# A nanobody against a Ramlibacter tautomerase family protein

A proline just behind the opening methionine, the hallmark of its family, lies in the site studied here. The target is a tautomerase family protein from Ramlibacter, possibly one domain of it, and the binder is a nanobody. All structures and binding effects below are predicted by computation, not measured.

Target: MPYVRIELPPVVSKEAAHRIGDAVHEAMVETIAVPPDDKFQLITQHPAGAIVCTPEYLGVKHTERALFIQIFLAPGRTLQQKRALYAMVARDVARAADVSPSDVLISLVETLRENWSFGDGIAHYTL

Starting nanobody: EVQLVESGGGLVQAGGSLRLSCVASGITISTEKMAWYRQPPGNERDWVATIFLGSTRYADSVKGRFTVSRDNAKNTLYLQMNSLEPEDTATYYCWDDWDNIWGQGTLVTVSS

Residues are numbered sequentially along each chain, not by an antibody scheme. Each mutant is built on the best design so far, called the template, and compared with it. Substitutions are always in the nanobody, whose binding loops are CDR1, CDR2 and CDR3.

## CDR3 and its neighbouring loops

Is R57K+D97P+W98F predicted to be a stronger binder, a weaker binder, or no different?

Result: A much weaker binder, by prediction. In the template, CDR2's Arg57 forms a salt bridge with the target's Asp37. In CDR3, Asp97 bonds to the target's Arg77 and Tyr125, while Trp98 nestles among its Ala74, Pro75, Leu112, Arg113, Trp116 and Tyr125. The mutant has no reliable pose. Proline removes a charge and phenylalanine shrinks the ring, but their effects cannot be separated.

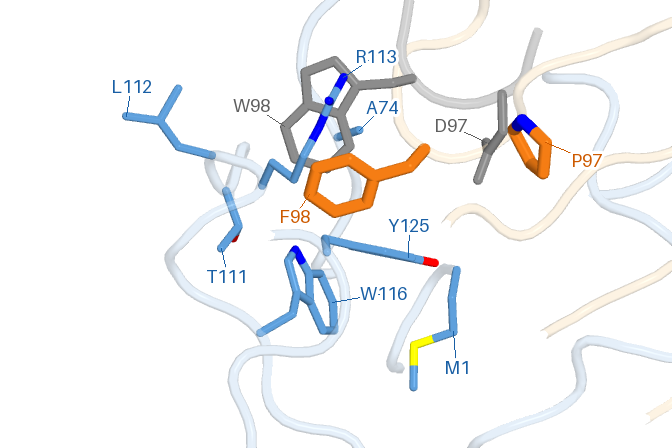
W98F and D97P, old side chains gray and new ones orange, with target residues including Met1, Trp116 and Tyr125 in blue. The close-ups each come from a single predicted structure, whose polar contacts are dashed; the text follows the consensus of the predictions, so the two can differ.

Does T31N+D97E help or hurt predicted binding?

Result: It helps in the model, and the mutant becomes the template. In CDR1, Asn31 keeps threonine's packing on the target's Leu127 and adds a hydrogen bond to its backbone. The longer Glu97 reaches the target's Met1 and keeps the bond to Tyr125, though it gives up Arg77 and stays near the like-charged Asp38. Either substitution could supply the gain.

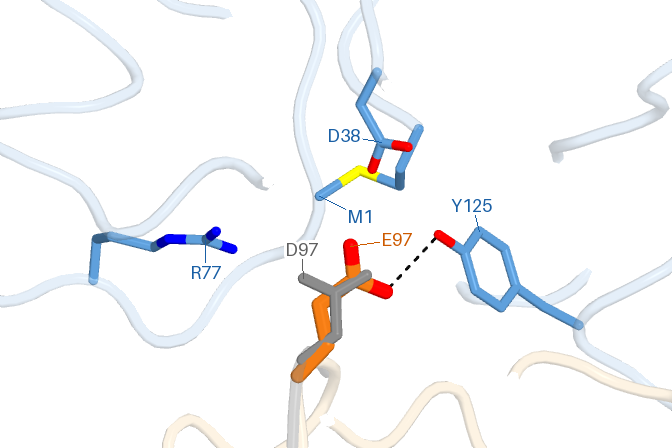
D97E with the target's Met1, Asp38, Arg77 and Tyr125.

How does modelled binding shift, if at all, with E32H+W98F?

Result: It shifts sharply downward. CDR1's Glu32 pairs with the target's Arg113, a residue that the binder's Trp98 also lies against. The mutant cannot be placed with confidence, perhaps because losing the acid and shrinking the ring both loosen the hold on that arginine.

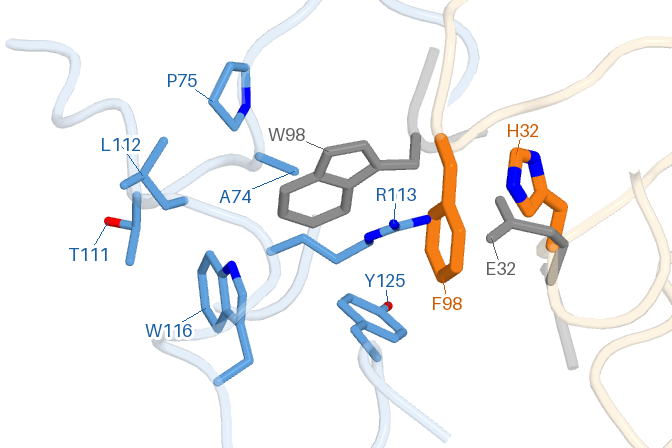
W98F and E32H with the target's Leu112, Arg113, Trp116 and Tyr125.

## CDR2 and CDR3

Is F52Y+N100Y expected to hold the target more firmly than the template does?

Result: No, the prediction is far less firmly. CDR2's Phe52 rests on His124 and Tyr125 in the target's C-terminal tail, and CDR3's Asn100 hydrogen-bonds to the target's Gln81 and Gly76 backbone. No dependable pose emerges. An added hydroxyl at 52, or a bulky ring in place of the small amide, may be hard to accommodate.

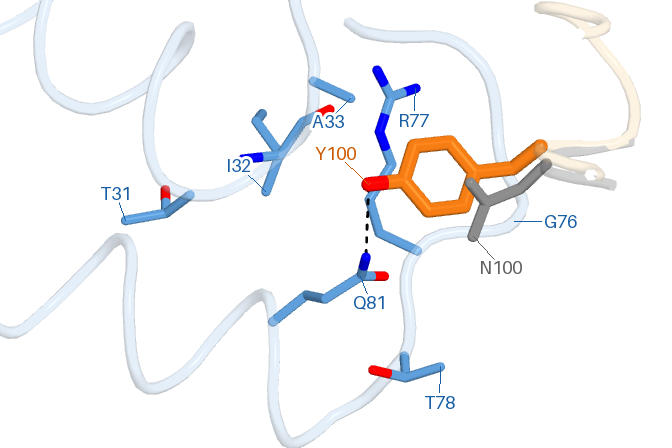
N100Y with the target's Gly76, Arg77, Thr78 and Gln81.

Where does the prediction put L53V+E97F: stronger, weaker or unchanged?

Result: Much weaker in predicted binding, with no trustworthy pose. CDR2's Leu53 covers the target's His124 and Leu127, and valine has less reach. Phenylalanine at 97 cannot make glutamate's hydrogen bond to the target's Tyr125, and it brings bulk to a polar spot. Both may contribute.

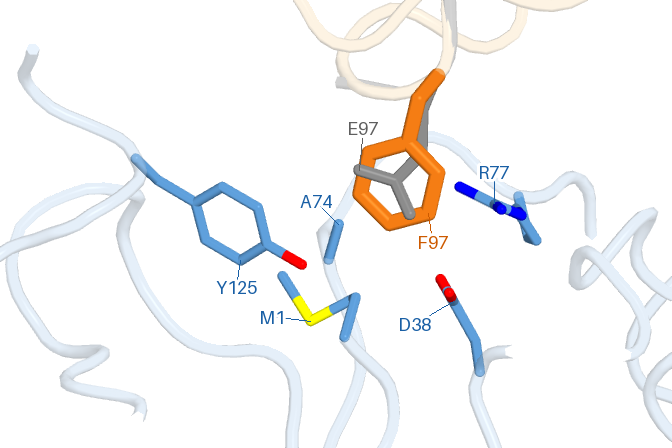
E97F with the target's Met1, Asp38, Arg77 and Tyr125.

Does E97M+W98F+N100G help or hurt?

Result: It hurts predicted binding badly. These CDR3 substitutions remove the acid that bonds to the target's Tyr125, reduce the ring beside Trp116 and delete the amide that meets Gln81. The model settles on no convincing pose, so no single loss can be blamed.

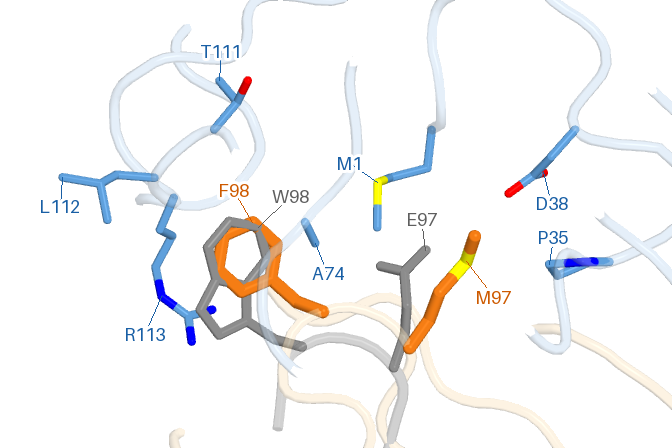
W98F and E97M with the target's Met1, Asp38, Leu112 and Arg113.

Which way, if either, does L53V+R57L move binding?

Result: Modelled binding moves downward. Val53 still touches the target's Leu127 but no longer His124. Leu57 only grazes the target's Asp37 and Asp38, where arginine had a salt bridge to Asp37, and a hydrocarbon seems a poor partner for these acids. The binder's Glu97 also loses the target's Met1 and Tyr125.

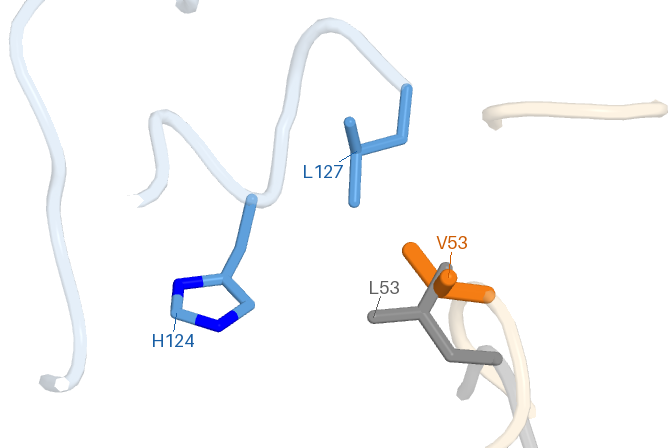
L53V with the target's His124 and Leu127.

## The charged patches and the CDR3 pocket

Does K33E leave the target more firmly bound than the template does?

Result: Yes, more firmly by prediction, and this mutant is the new template. The direct contact does not explain it: CDR1's Lys33 has a salt bridge with the target's Asp38, whereas Glu33 puts like charges together. Elsewhere, though, the binder's Asn31 gains the target's Tyr125, Trp98 gains Thr111, and Asp99 pairs with Arg113. The binder's Glu97 also moves clear of Asp38. A resettling of the loops may outweigh the lost bridge.

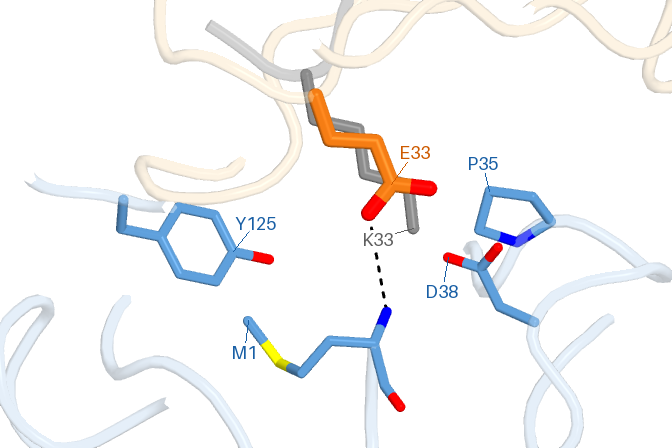
K33E with the target's Met1, Pro35, Asp38 and Tyr125.

Which bin does W98F belong in: stronger binder, weaker binder or no change?

Result: A far weaker predicted binder. Phe98 keeps the target's Ala74, Pro75, Leu112, Arg113 and Tyr125 but loses Met1, Thr111 and Trp116. A new backbone bond from the binder's Glu97 to the target's Arg77 does not compensate. This mutant isolates position 98 and suggests that the pocket needs tryptophan's full double ring. It may also explain much of the loss in the earlier mutants carrying W98F.

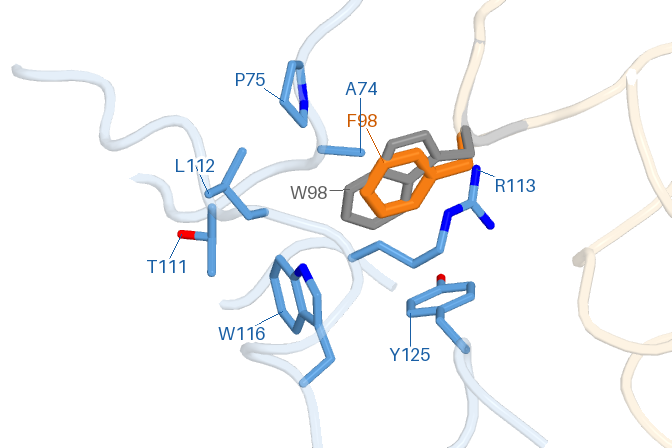
W98F with the target's Ala74, Pro75, Thr111, Trp116 and Tyr125.

Is E97S+W98Q+N100Q a help or a hindrance?

Result: A severe hindrance to predicted binding, leaving no credible pose. In this template Glu97 bonds to the target's Arg77 and Tyr125, and serine is short and uncharged. Glutamine offers little of tryptophan's flat surface at 98, and at 100 it may overshoot the target's Gly76 and Gln81.

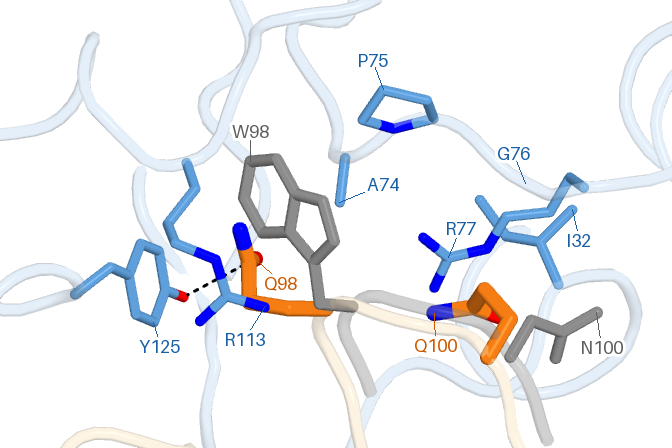
W98Q and N100Q with the target's Pro75, Gly76, Arg77, Arg113 and Tyr125.

What shift, if any, comes with L53A+R57N?

Result: A downward shift in computed binding. Ala53 makes no lasting contact, where leucine covered the target's His124 and Leu127. Asn57 still lies against the target's Asp37 but lacks the salt bridge that arginine now makes with Asp38. The framework's Trp102 also leaves the target's Ala33. Both shorter side chains probably cost something.

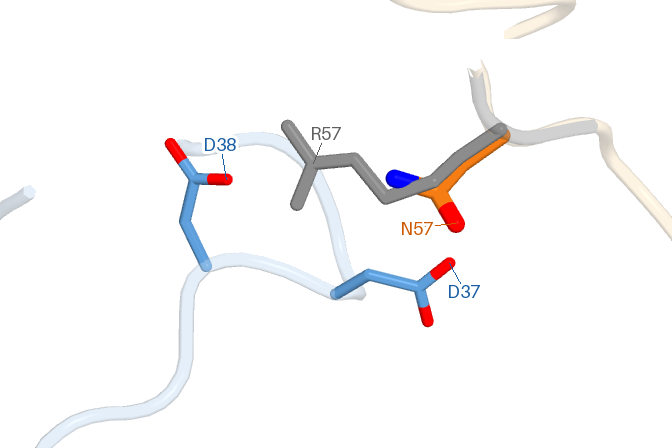
R57N with the target's Asp37 and Asp38.

Would E32D+R57H grip the target more firmly than the template?

Result: Yes, the model favors it, and it takes over as the template. Asp32 preserves the salt bridge with the target's Arg113. His57 gives up the bridge to the target's Asp38 but both packs against Asp37 and hydrogen-bonds to it. The binder's Thr50 and Trp95 gain the target's Pro35 and Arg77, respectively. A well-placed polar ring seems able to stand in for arginine, though the two substitutions share the credit.

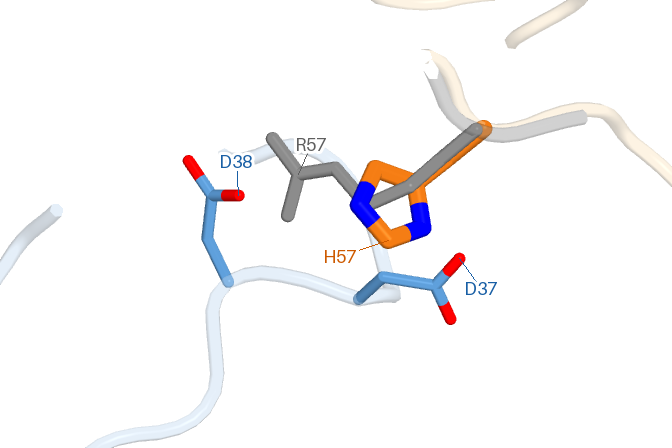
R57H with the target's Asp37 and Asp38.

## The target's tail and the loop around Arg77

Does N31I+E97D come out stronger, weaker or the same?

Result: Much weaker in predicted binding. Ile31 packs on the target's Tyr125 and Leu127 as asparagine does, but cannot hydrogen-bond to the Leu127 backbone. Asp97 keeps the target's Met1 and gains bonds to Arg77, yet loses Tyr125 and sits near Asp38. The binder's Trp95 also lets go of the target's Arg77. This agrees with the earlier gain from Asn31 and Glu97, again without separating them.

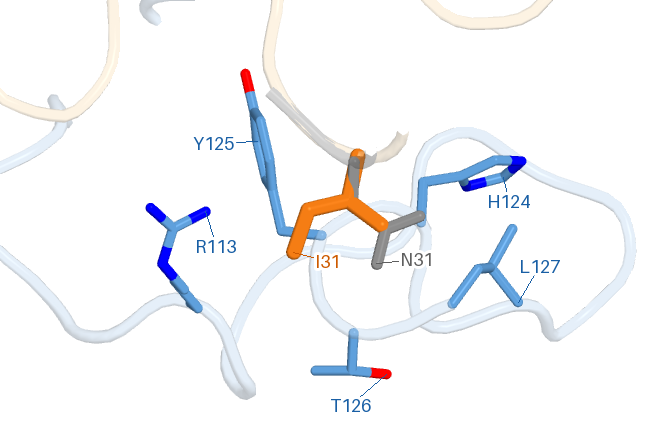
N31I with the target's His124, Tyr125, Thr126 and Leu127.

Will F52Y+L53P+N100F help or hurt?

Result: It hurts greatly in the prediction. Position 52 leaves the target's Phe118 and Tyr125 to hydrogen-bond with Asp38. Pro53 touches the target's Tyr125 instead of His124 and Leu127, and the binder's Asn31 loses its packing on the tail. Phe100 lies against the target's Gly76, Arg77 and Gln81 without asparagine's hydrogen bonds. The new contacts apparently do not repay those lost.

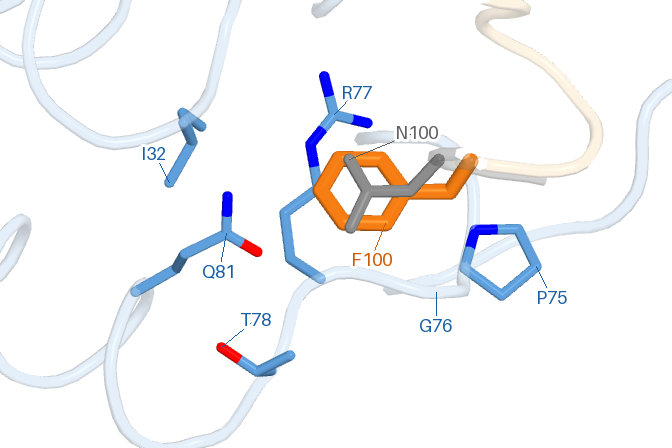
N100F with the target's Gly76, Arg77, Thr78 and Gln81.

## CDR3 and the surrounding surface

How is binding expected to shift, if at all, with E97V+W98V?

Result: Predicted binding drops steeply, and the pose is undetermined. Valine at 97 cannot hydrogen-bond to the target's Tyr125 as glutamate does. At 98 it is probably too small for the pocket that tryptophan fills between the target's Pro75 and Trp116.

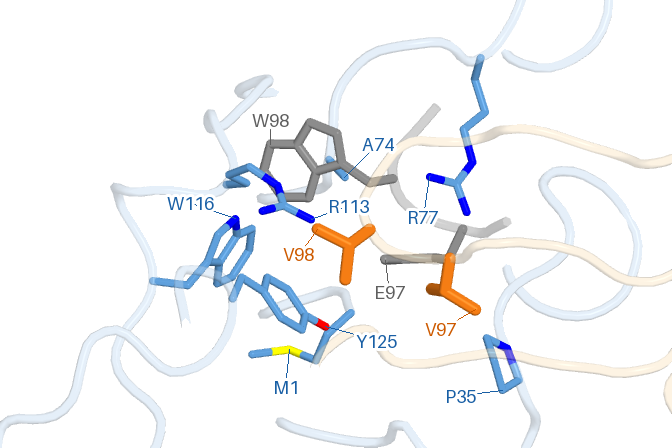
W98V and E97V with the target's Met1, Arg77, Trp116 and Tyr125.

Compared with the template, does F52I+E97I bind more firmly?

Result: No, it is predicted to bind far less firmly and yields no reliable pose. The template's Phe52 meets the target's Phe118 and Tyr125, and its Glu97 also bonds to Tyr125. Isoleucines supply neither the ring nor the acid, which suggests that keeping Trp98 is not sufficient.

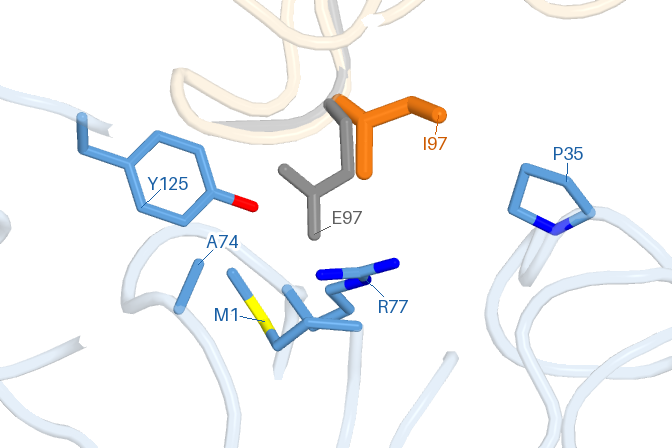
E97I, laid onto the earlier design's pose, with the target's Met1, Pro35, Arg77 and Tyr125.

How should W98V be classed: stronger binder, weaker binder or no change?

Result: A much weaker binder in the model. With only this substitution, the nanobody can no longer be confidently placed. Valine presumably leaves most of the pocket around the target's Leu112, Trp116 and Tyr125 empty, supporting the view that Trp98 anchors the interface.

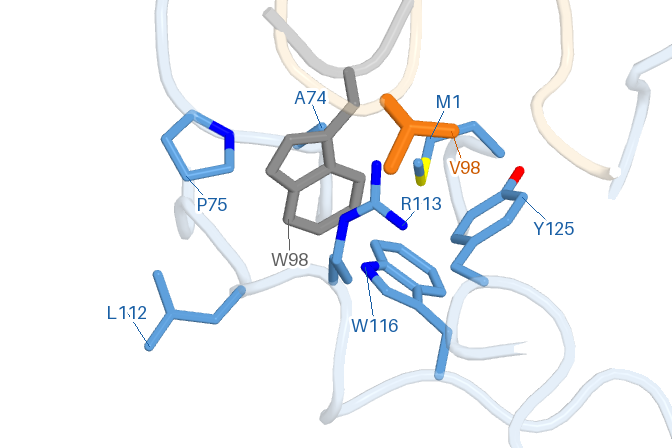
W98V with the target's Pro75, Leu112, Arg113, Trp116 and Tyr125.

Does L53H+W95Y+D99M help or hurt?

Result: It helps predicted binding, and the mutant becomes the template. His53 keeps the target's Leu127 and hydrogen-bonds to the His124 backbone. In CDR3, Tyr95 keeps the target's Ala33, gives up Pro35 and hydrogen-bonds to Arg77, where tryptophan only packed. Met99 merely brushes the target's Arg113, losing aspartate's salt bridge. The binder's Glu97 gains the target's Pro35 and a backbone bond to Arg77, while the framework's Tyr37 and Trp47 lose Ala33 and Pro35, respectively. The new hydrogen bonds plausibly outweigh the losses, but no substitution is tested alone.

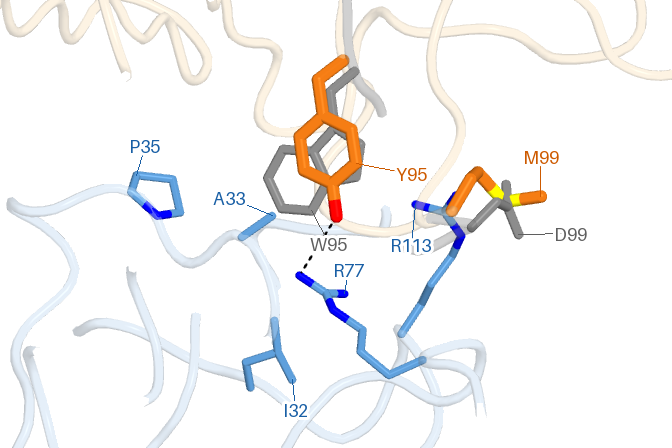
W95Y and D99M with the target's Ala33, Pro35, Arg77 and Arg113.

Does D32G+E97V+W98S shift binding up, down or not at all?

Result: Far down, by prediction. Gly32 loses the salt bridge with the target's Arg113. Val97 keeps the target's Pro35 and the backbone bond to Arg77, but not Met1 or the Arg77 salt bridge. Of the pocket that tryptophan fills, Ser98 touches only the target's Tyr125. The binder's Asn31 and His53 also lose some of their hold on the tail.

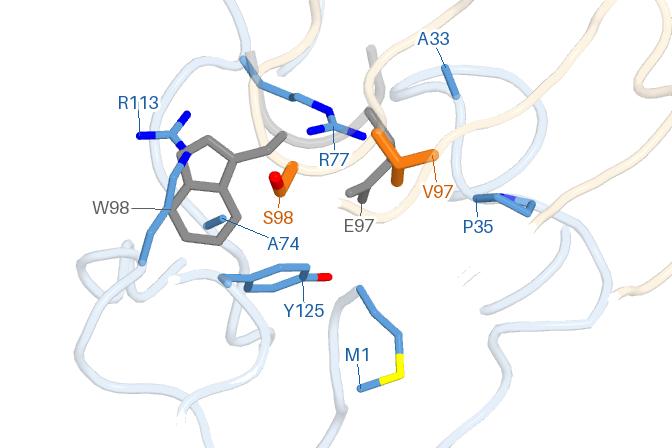
W98S and E97V with the target's Met1, Pro35, Arg77, Arg113 and Tyr125.

## The whole interface

The best design carries T31N+E32D+K33E+L53H+R57H+W95Y+D97E+D99M. It is predicted to bind far better than the starting nanobody, with a confidently modelled interface.

Final nanobody: EVQLVESGGGLVQAGGSLRLSCVASGITISNDEMAWYRQPPGNERDWVATIFHGSTHYADSVKGRFTVSRDNAKNTLYLQMNSLEPEDTATYYCYDEWMNIWGQGTLVTVSS

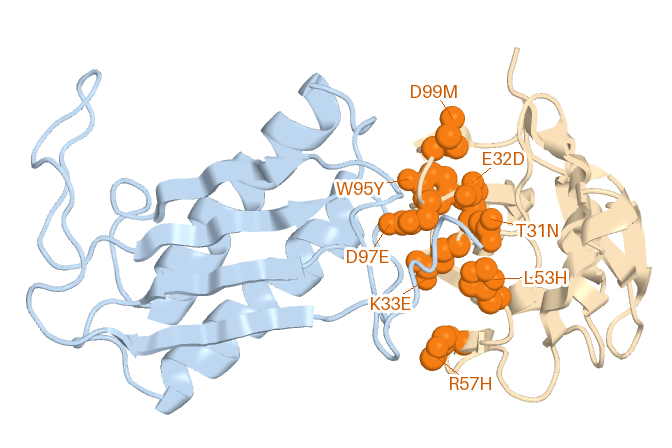
The final complex, target pale blue and binder pale orange, with side chains that differ from the start as orange spheres.

Above all, the predictions favor tryptophan at binder position 98, in the pocket lined by the target's Ala74, Pro75, Leu112, Arg113, Trp116 and Tyr125. Even phenylalanine is a costly replacement.

The evidence around it comes mostly from combined substitutions. The predictions favor glutamate at 97 by the target's Met1 and Arg77, an acid at 32 for Arg113, and asparagine at 100 for Gly76 and Gln81. Along the target's tail they favor Phe52 for aromatic packing, with Asn31 and His53 bonding to the backbone. Polar rings suit 57 and 95, facing the target's Asp37 and Arg77. Glutamate at 33 is preferred to lysine despite the target's nearby Asp38, so charge pairing alone is an unreliable guide.

The predictions argue against shrinking Trp98, removing the acids at 32 and 97, replacing Phe52 or Asn100, and putting small side chains or proline at 53.